The target is 2-iminobutanoate/2-iminopropanoate deaminase from Burkholderiales. Its binding site here is a mostly helical surface, with hydrophobic side chains bordered by polar and charged ones and by a few loop residues.

Target sequence: MASSPASPRVVVPTKALPAPRFRYSPVVVAHPFAFVSGLVGLDPATGALATGGAYGQTVQILANFTALLQEQGWSLSQLVVARLFCTSPDGAASMNQAWEELFKDEVPPARTSVIVAGLPLGAEVEIEFQLVLTQGA

The starting design is a 65-residue minibinder: SREAEIERAINRVNFLAFLIERKNGGVTAEQVREAIEKYVPEDEFERARRAAREFFRRHGYRIVN

Predicted starting complex, target first:
Amino acid sequence: MASSPASPRVVVPTKALPAPRFRYSPVVVAHPFAFVSGLVGLDPATGALATGGAYGQTVQILANFTALLQEQGWSLSQLVVARLFCTSPDGAASMNQAWEELFKDEVPPARTSVIVAGLPLGAEVEIEFQLVLTQGA
Amino acid sequence: SREAEIERAINRVNFLAFLIERKNGGVTAEQVREAIEKYVPEDEFERARRAAREFFRRHGYRIVN
Repeated sequence: MASSPASPRVVVPTKALPAPRFRYSPVVVAHPFAFVSGLVGLDPATGALATGGAYGQTVQILANFTALLQEQGWSLSQLVVARLFCTSPDGAASMNQAWEELFKDEVPPARTSVIVAGLPLGAEVEIEFQLVLTQGA
Repeated sequence: SREAEIERAINRVNFLAFLIERKNGGVTAEQVREAIEKYVPEDEFERARRAAREFFRRHGYRIVN
């Protein structure tokens, strides 16, 4: 990550996430915090929404997020808050199953989970992530 | 539906294998096979194996041995 005392924030380039289809930055760092835009379950190579409903879409989101962590040298223990959005209660249950599988042996972050009327691109689930990066170690 | 259940099972196999790979730095073909046999109906094993190989290929993860 480039250091720049002249800028309060840095847009982080990444190959782990699909290219944004709208005007926003997928990952922004304002040290010591990292903000990951709400992810929907898109295959980063094709841009296609994952099959398998809310569970399959959540698997894709969590795989993309984990790839981002590895790419940037960040860890799951740095995740402070996640905000989970689903379009139905059944979708929320499926999403929570994949979520709990990821955090089986990890301390989970603070979490908000809500049901919404709709999500972009026909998605059934979306997850926004906020991290704190290790300072001055 | 049965097709939805199969897709869910395949996605679960892919994710569980991915989690093993992340934790251990690799996942064995035996571990993938065991997950398939646990969650996927027998008549869909080949489909599940193809899906796992494709999932790992797309994400650049290794299946060892």

The binder's first helix lies across the site, from around target Tyr55 to target Asp105, while its third helix reaches target Asp43 and Gln60. All structures here are predicted, and each binding outcome is computed from them rather than measured. Every variant is made from, and compared with, the best design so far, called the baseline. Mutations always refer to the binder.

## Variant 1: three charge changes

Q: What do Glu7Arg and Leu16Arg in helix 1 do together with Arg57Glu in helix 3?

A: Predicted affinity falls. In the baseline, binder Glu7 grazes target Thr51 and Gly52, binder Leu16 rests against target Glu101, and binder Arg57 has no lasting contact. The variant cannot be placed reliably on the target, so its contacts are unknown and no single mutation can be blamed.

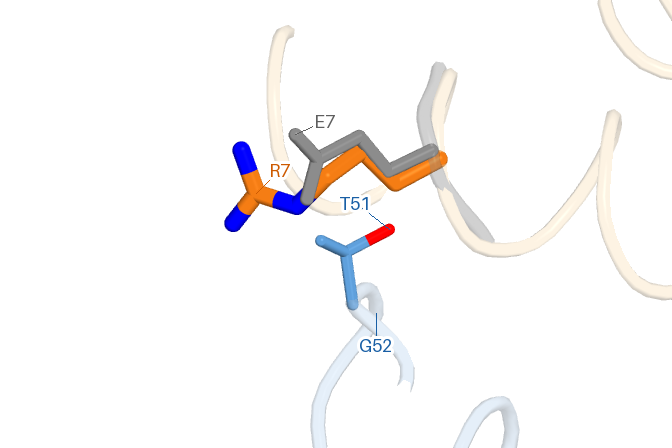
Glu7Arg near target Thr51 and Gly52, with the old side chain in gray, the new one in orange and target residues in blue. These views use one predicted model apiece and draw its polar contacts as dashes; the description keeps to bonds found in a majority of the models.

## Variant 2: positions 7, 11 and 22

Q: How does helix 1 take Glu7Phe, Asn11Met and Arg22Gly?

A: Computed binding goes down sharply, and no dependable pose emerges. Binder Asn11 normally hydrogen-bonds to the backbone of target Thr51 and lies against target Tyr55 and Gly56, while binder Arg22 meets target Thr66. Larger side chains at 7 and 11 may crowd the target, and glycine may loosen the helix, but these effects cannot be separated.

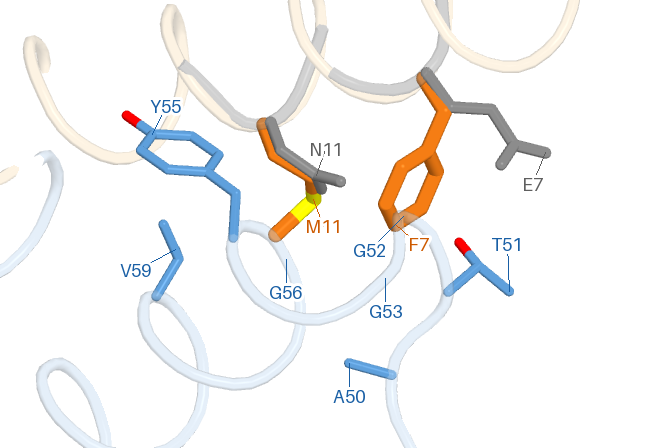
Asn11Met and Glu7Phe, overlaid on the baseline pose, near target Thr51, Gly52, Tyr55 and Gly56.

## Variant 3: proline at 18

Q: What follows from Phe18Pro in helix 1?

A: The variant is predicted to bind far worse. The baseline's ring covers target Ala63 and Thr66, whereas the proline version has no trustworthy placement. Proline removes that broad hydrophobic surface and cannot donate a backbone hydrogen bond, so both packing and helix shape probably suffer.

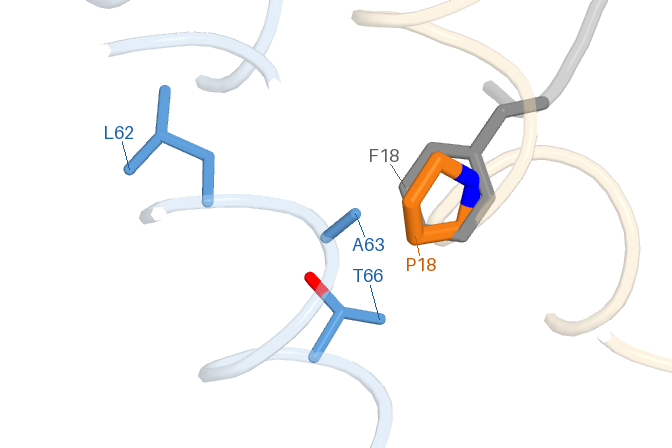
Phe18Pro, overlaid on the baseline pose, beside target Leu62, Ala63 and Thr66.

## Variant 4: positions 12, 19 and 22

Q: What happens with Arg12Ile, Leu19Tyr and Arg22Thr, all in helix 1?

A: Predicted affinity falls steeply, leaving the pose uncertain. In the baseline, binder Arg12 lies on target Tyr55 and forms a salt bridge with target Glu101, binder Leu19 meets target Glu101 and Leu102, and binder Arg22 touches target Thr66. Isoleucine cannot make that salt bridge, and tyrosine may fit poorly in leucine's place. Either could contribute.

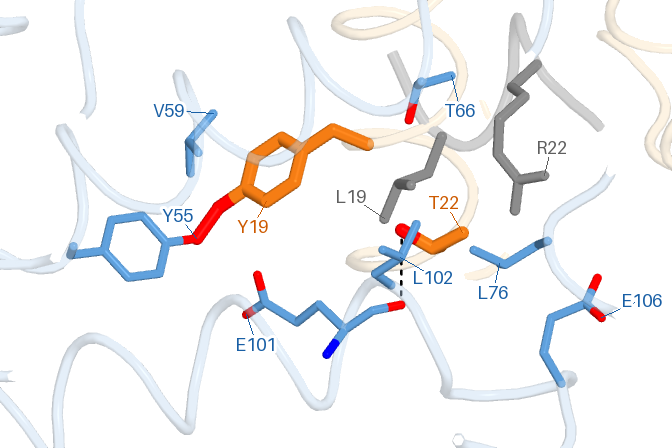
Leu19Tyr and Arg22Thr with target Thr66, Glu101 and Leu102.

## Variant 5: leucine at 36

Q: Does Ile36Leu in helix 2 make a difference?

A: Computed binding stays about the same, and the baseline is kept. Neither side chain has a steady contact with the target, and exchanging these similarly hydrophobic isomers probably disturbs little.

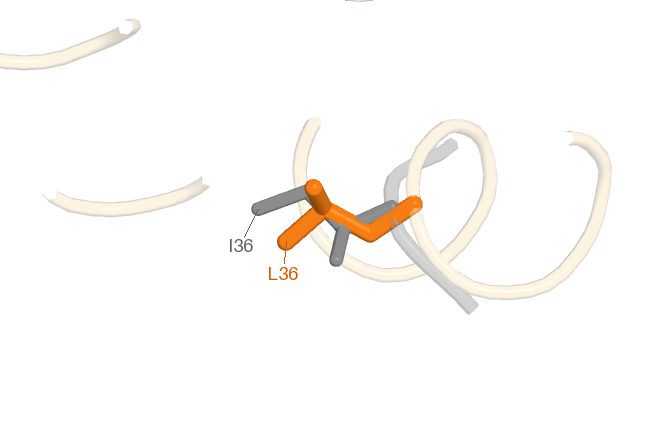
Ile36Leu, with no target residue close enough to show.

## Variant 6: valine at 19

Q: How does Leu19Val in helix 1 fare?

A: It is predicted to bind worse. Leucine reaches target Glu101 and Leu102, but with valine the complex cannot be modelled with confidence. Valine is shorter, branches next to the backbone and is less suited to helices, so hydrophobicity alone seems insufficient here.

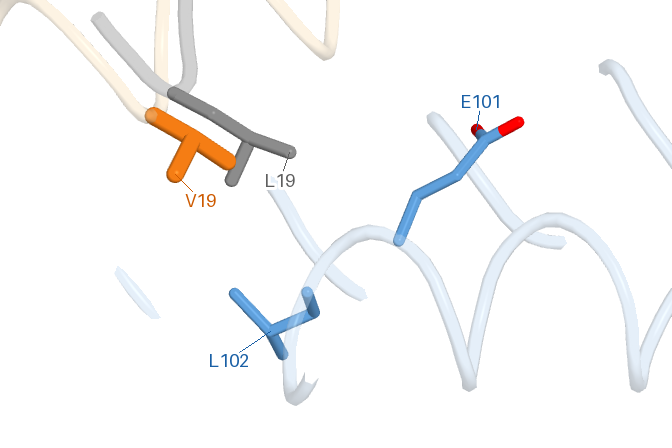
Leu19Val beside target Glu101 and Leu102.

## Variant 7: positions 7, 15 and 23

Q: What is the combined effect of Glu7Pro, Phe15Leu and Lys23Leu in helix 1?

A: Computed binding goes down a long way, with no reliable pose. In the baseline, binder Phe15 nestles among target Val59, Leu62, Ala98, Glu101 and Leu102, and binder Lys23 forms a salt bridge with target Asp105. Losing the ring, losing the charge and putting proline into a helix are all plausible costs.

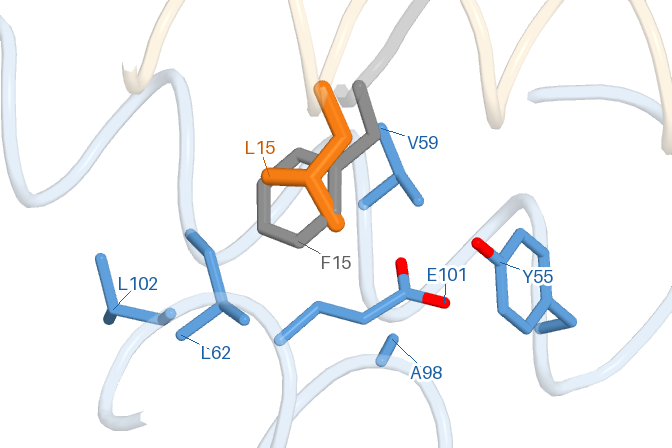
Phe15Leu among target Val59, Leu62, Ala98, Glu101 and Leu102.

## Variant 8: threonine at 22

Q: What does Arg22Thr in helix 1 do alone?

A: Predicted affinity is essentially unchanged, so the mutation is not kept. Threonine rests on target Thr66 just as arginine does, and binder Arg58 adds packing against target Asp43. A long, charged side chain appears unnecessary at 22, which points toward the other mutations as the trouble in variant 4.

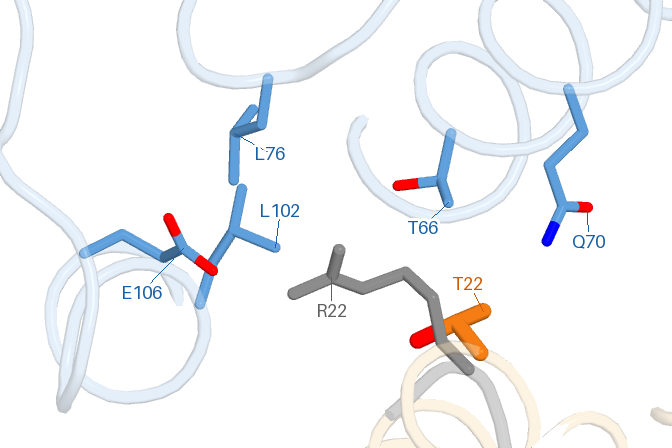
Arg22Thr near target Thr66 and Gln70.

## Variant 9: positions 53, 56 and 59

Q: How does helix 3 take Arg53Glu, Phe56Ala and His59Gln?

A: Predicted affinity rises, and all three mutations enter the baseline. Binder positions 53 and 56 have no steady target contact before or after. Binder His59 hydrogen-bonds to target Gln60, whereas its replacement only brushes target Gln60, Ala63 and Asn64. Binder Leu16 also loses its contact with target Glu101. These contacts do not explain the gain.

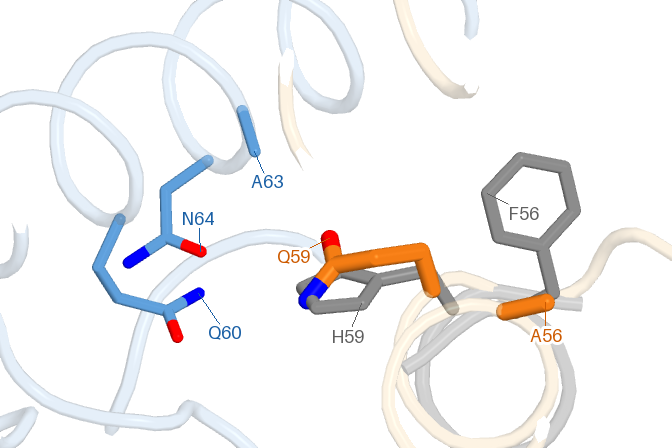
His59Gln and Phe56Ala with target Gln60, Ala63 and Asn64.

## Variant 10: valine at 54

Q: What comes of Glu54Val in helix 3?

A: This variant is predicted to bind worse. Neither residue at 54 consistently touches the target, but binder Arg8 loses its hydrogen bond to target Gln97. Valine might unsettle the helix and shift the binder, though that link is uncertain.

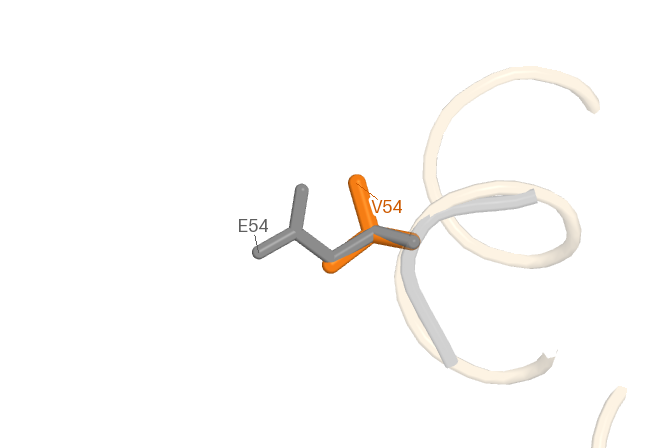
Glu54Val, with no target residue near enough to draw.

## Variant 11: leucine at 35

Q: How does Ala35Leu in helix 2 affect the design?

A: Computed binding goes up, and the mutation joins the baseline. Position 35 has no lasting target contact with either side chain, yet binder Leu16 regains its packing on target Glu101. The effect is presumably indirect, perhaps because the larger side chain adjusts how the binder's helices sit together.

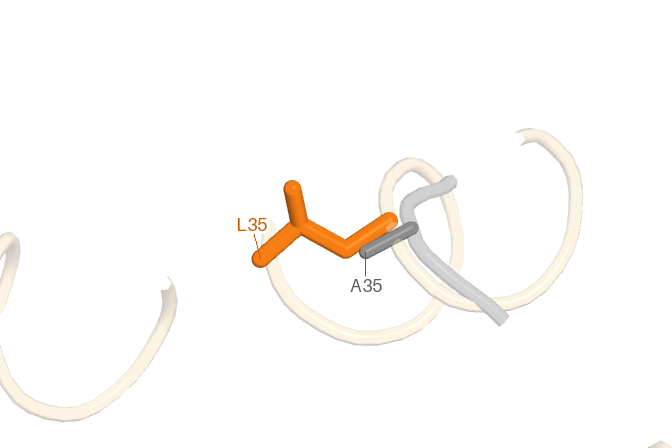
Ala35Leu, with no target residue close enough to appear.

## Variant 12: histidine at 15

Q: What happens when Phe15His exchanges one ring for another in helix 1?

A: Predicted affinity falls sharply. Histidine keeps the current baseline's contacts with target Val59, Leu62, Ala98 and Glu101, and even adds a hydrogen bond to the backbone of Ala98. Burying a smaller, polar ring in this largely hydrophobic patch probably costs more than the new bond returns.

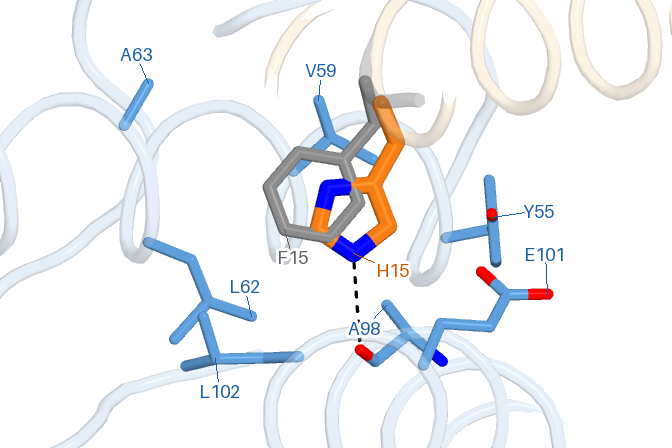
Phe15His among target Val59, Leu62, Ala98 and Glu101.

## Variant 13: alanine at 11

Q: What is the effect of Asn11Ala in helix 1?

A: The variant is predicted to bind far better and becomes the baseline. Alanine gives up asparagine's hydrogen bond to the target Thr51 backbone and its contact with target Gly56, but stays against target Tyr55. Meanwhile, binder Phe15 again reaches target Leu102. A small, helix-favoring residue may let the helix settle more snugly, with no polar amide to strip of water.

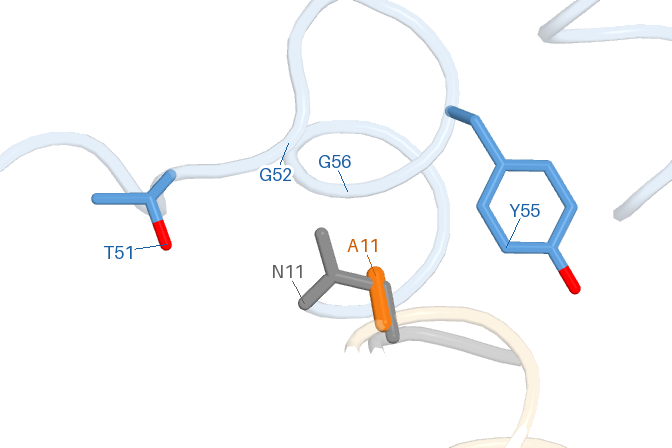
Asn11Ala beside target Thr51, Gly52, Tyr55 and Gly56.

## Variant 14: aspartate at 8

Q: How does the charge reversal Arg8Asp in helix 1 play out?

A: Computed binding goes down by a wide margin. Aspartate still touches target Tyr55, but arginine's hydrogen bonds to target Ser94 and Gln97 disappear. The likely reason is that aspartate has neither the reach nor the hydrogen-bond donors of arginine.

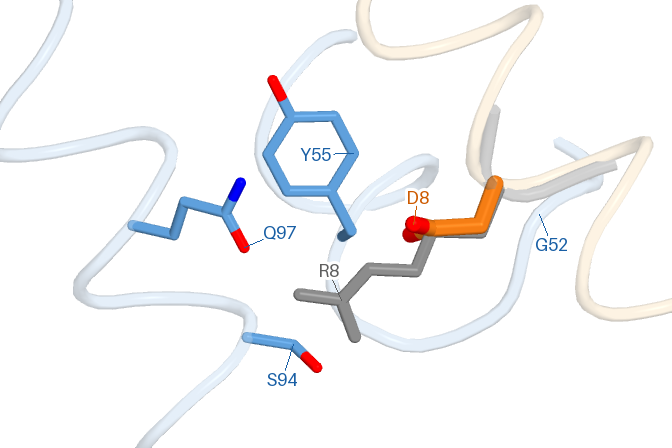
Arg8Asp with target Tyr55, Ser94 and Gln97.

## Variant 15: leucine at 15

Q: What does Phe15Leu in helix 1 do by itself?

A: Predicted affinity falls. Leucine retains contact with target Val59, Ala98 and Glu101 but misses target Leu62 and Leu102. The loss is milder than with histidine, although the baselines differ. Together, the two results suggest that this patch favors a side chain that is both nonpolar and large enough to span it.

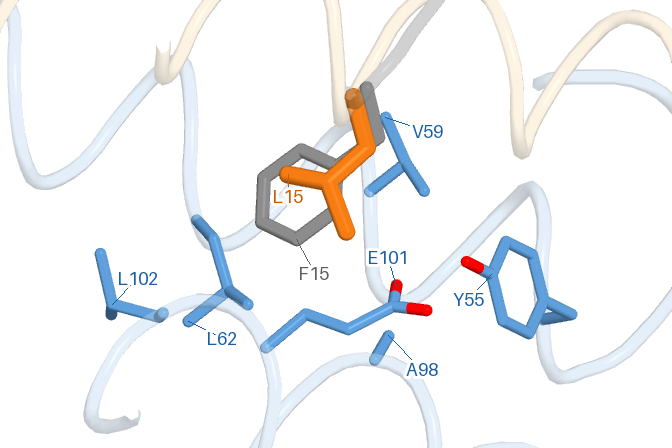
Phe15Leu surrounded by target Val59, Leu62, Ala98, Glu101 and Leu102.

## Variant 16: tyrosine at 19

Q: How does Leu19Tyr in helix 1 fare on its own?

A: It is predicted to bind much worse. Leucine sits against target Glu101 and Leu102, while tyrosine only skims those residues and target Asp105. Since the smaller valine also loses ground, the position seems to need leucine's particular size and shape. This mutation could account for much of the drop in variant 4.

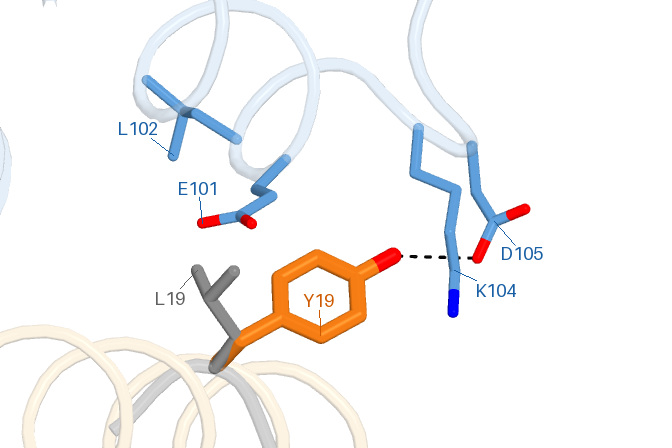
Leu19Tyr near target Glu101, Leu102 and Asp105.

## Variant 17: positions 7, 8 and 12

Q: What results from Glu7Asp, Arg8Ala and Arg12Lys in helix 1?

A: Computed binding goes down. Binder Asp7 settles against target Thr51, which glutamate only grazes, and binder Lys12 preserves both the packing on target Tyr55 and the salt bridge to target Glu101. Binder Ala8 touches target Gly52 but loses arginine's contacts with target Tyr55, Ser94 and Gln97. That makes Arg8Ala the likeliest cause, in line with variant 14, though it is not tested alone.

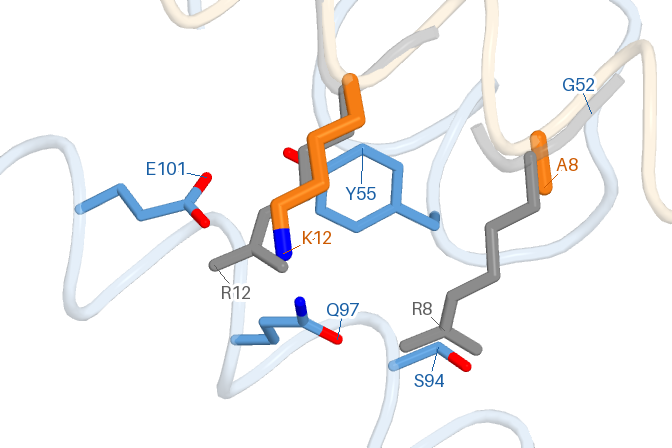
Arg8Ala and Arg12Lys with target Gly52, Tyr55, Ser94, Gln97 and Glu101.

## Variant 18: histidine at 59

Q: What happens when Gln59His restores the starting residue in helix 3?

A: Predicted affinity holds roughly level, so glutamine stays. Glutamine lightly touches target Gln60 and Ala63, while histidine leans on Ala63 without recovering its earlier hydrogen bond. This hints that the gain in variant 9 owes more to Arg53Glu or Phe56Ala, although the baseline has changed since then.

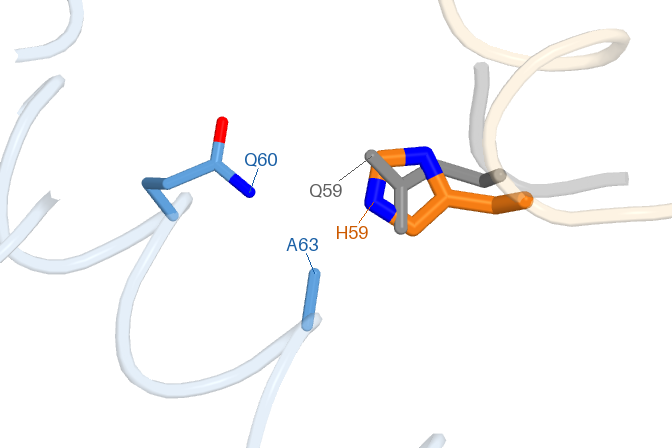
Gln59His beside target Gln60 and Ala63.

## What this target wants

The best design overall is variant 13, which is predicted to bind far better than the start. It carries Asn11Ala, Ala35Leu, Arg53Glu, Phe56Ala and His59Gln.

Final sequence: SREAEIERAIARVNFLAFLIERKNGGVTAEQVRELIEKYVPEDEFERARRAAEEFARRQGYRIVN

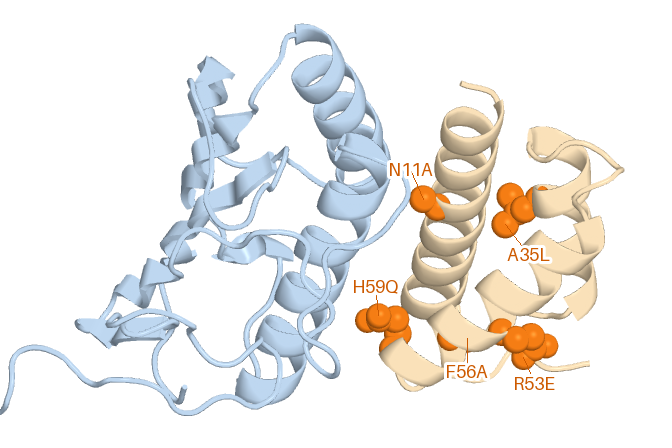
The whole final complex, with the target in pale blue, the binder in pale orange and side chains that differ from the start as orange spheres.

The final interface is modelled with confidence, and helix 1 carries most of it. At its center, the predictions favor a large nonpolar ring at binder position 15, spanning target Val59, Leu62, Ala98 and Leu102. Beside it, they favor leucine at 19 against target Glu101 and Leu102, and a small alanine at 11 against target Tyr55. Binder Phe18 covers target Ala63 and Thr66, though its only comparison is with proline.

Around that center, the predictions favor arginine at binder position 8, long enough to lie on target Tyr55 and hydrogen-bond to target Ser94 and Gln97. Binder Arg12, Lys23 and Arg58 pair with target Glu101, Asp105 and Asp43 respectively, so positive charges look suitable there, although none is tested alone. Binder Leu16 and Phe55 add packing on target Glu101 and Val59. Binder positions 22, 36 and 59 tolerate the single substitutions tried, while 35 and 54 show that residues away from the interface can still shift computed binding.

The predictions argue against proline in the contact helix, a polar or smaller residue at 15, valine or tyrosine at 19, a short side chain at 8, and valine at 54. At 11 and 15, they favor a well-fitting nonpolar side chain over a polar one that offers an extra hydrogen bond.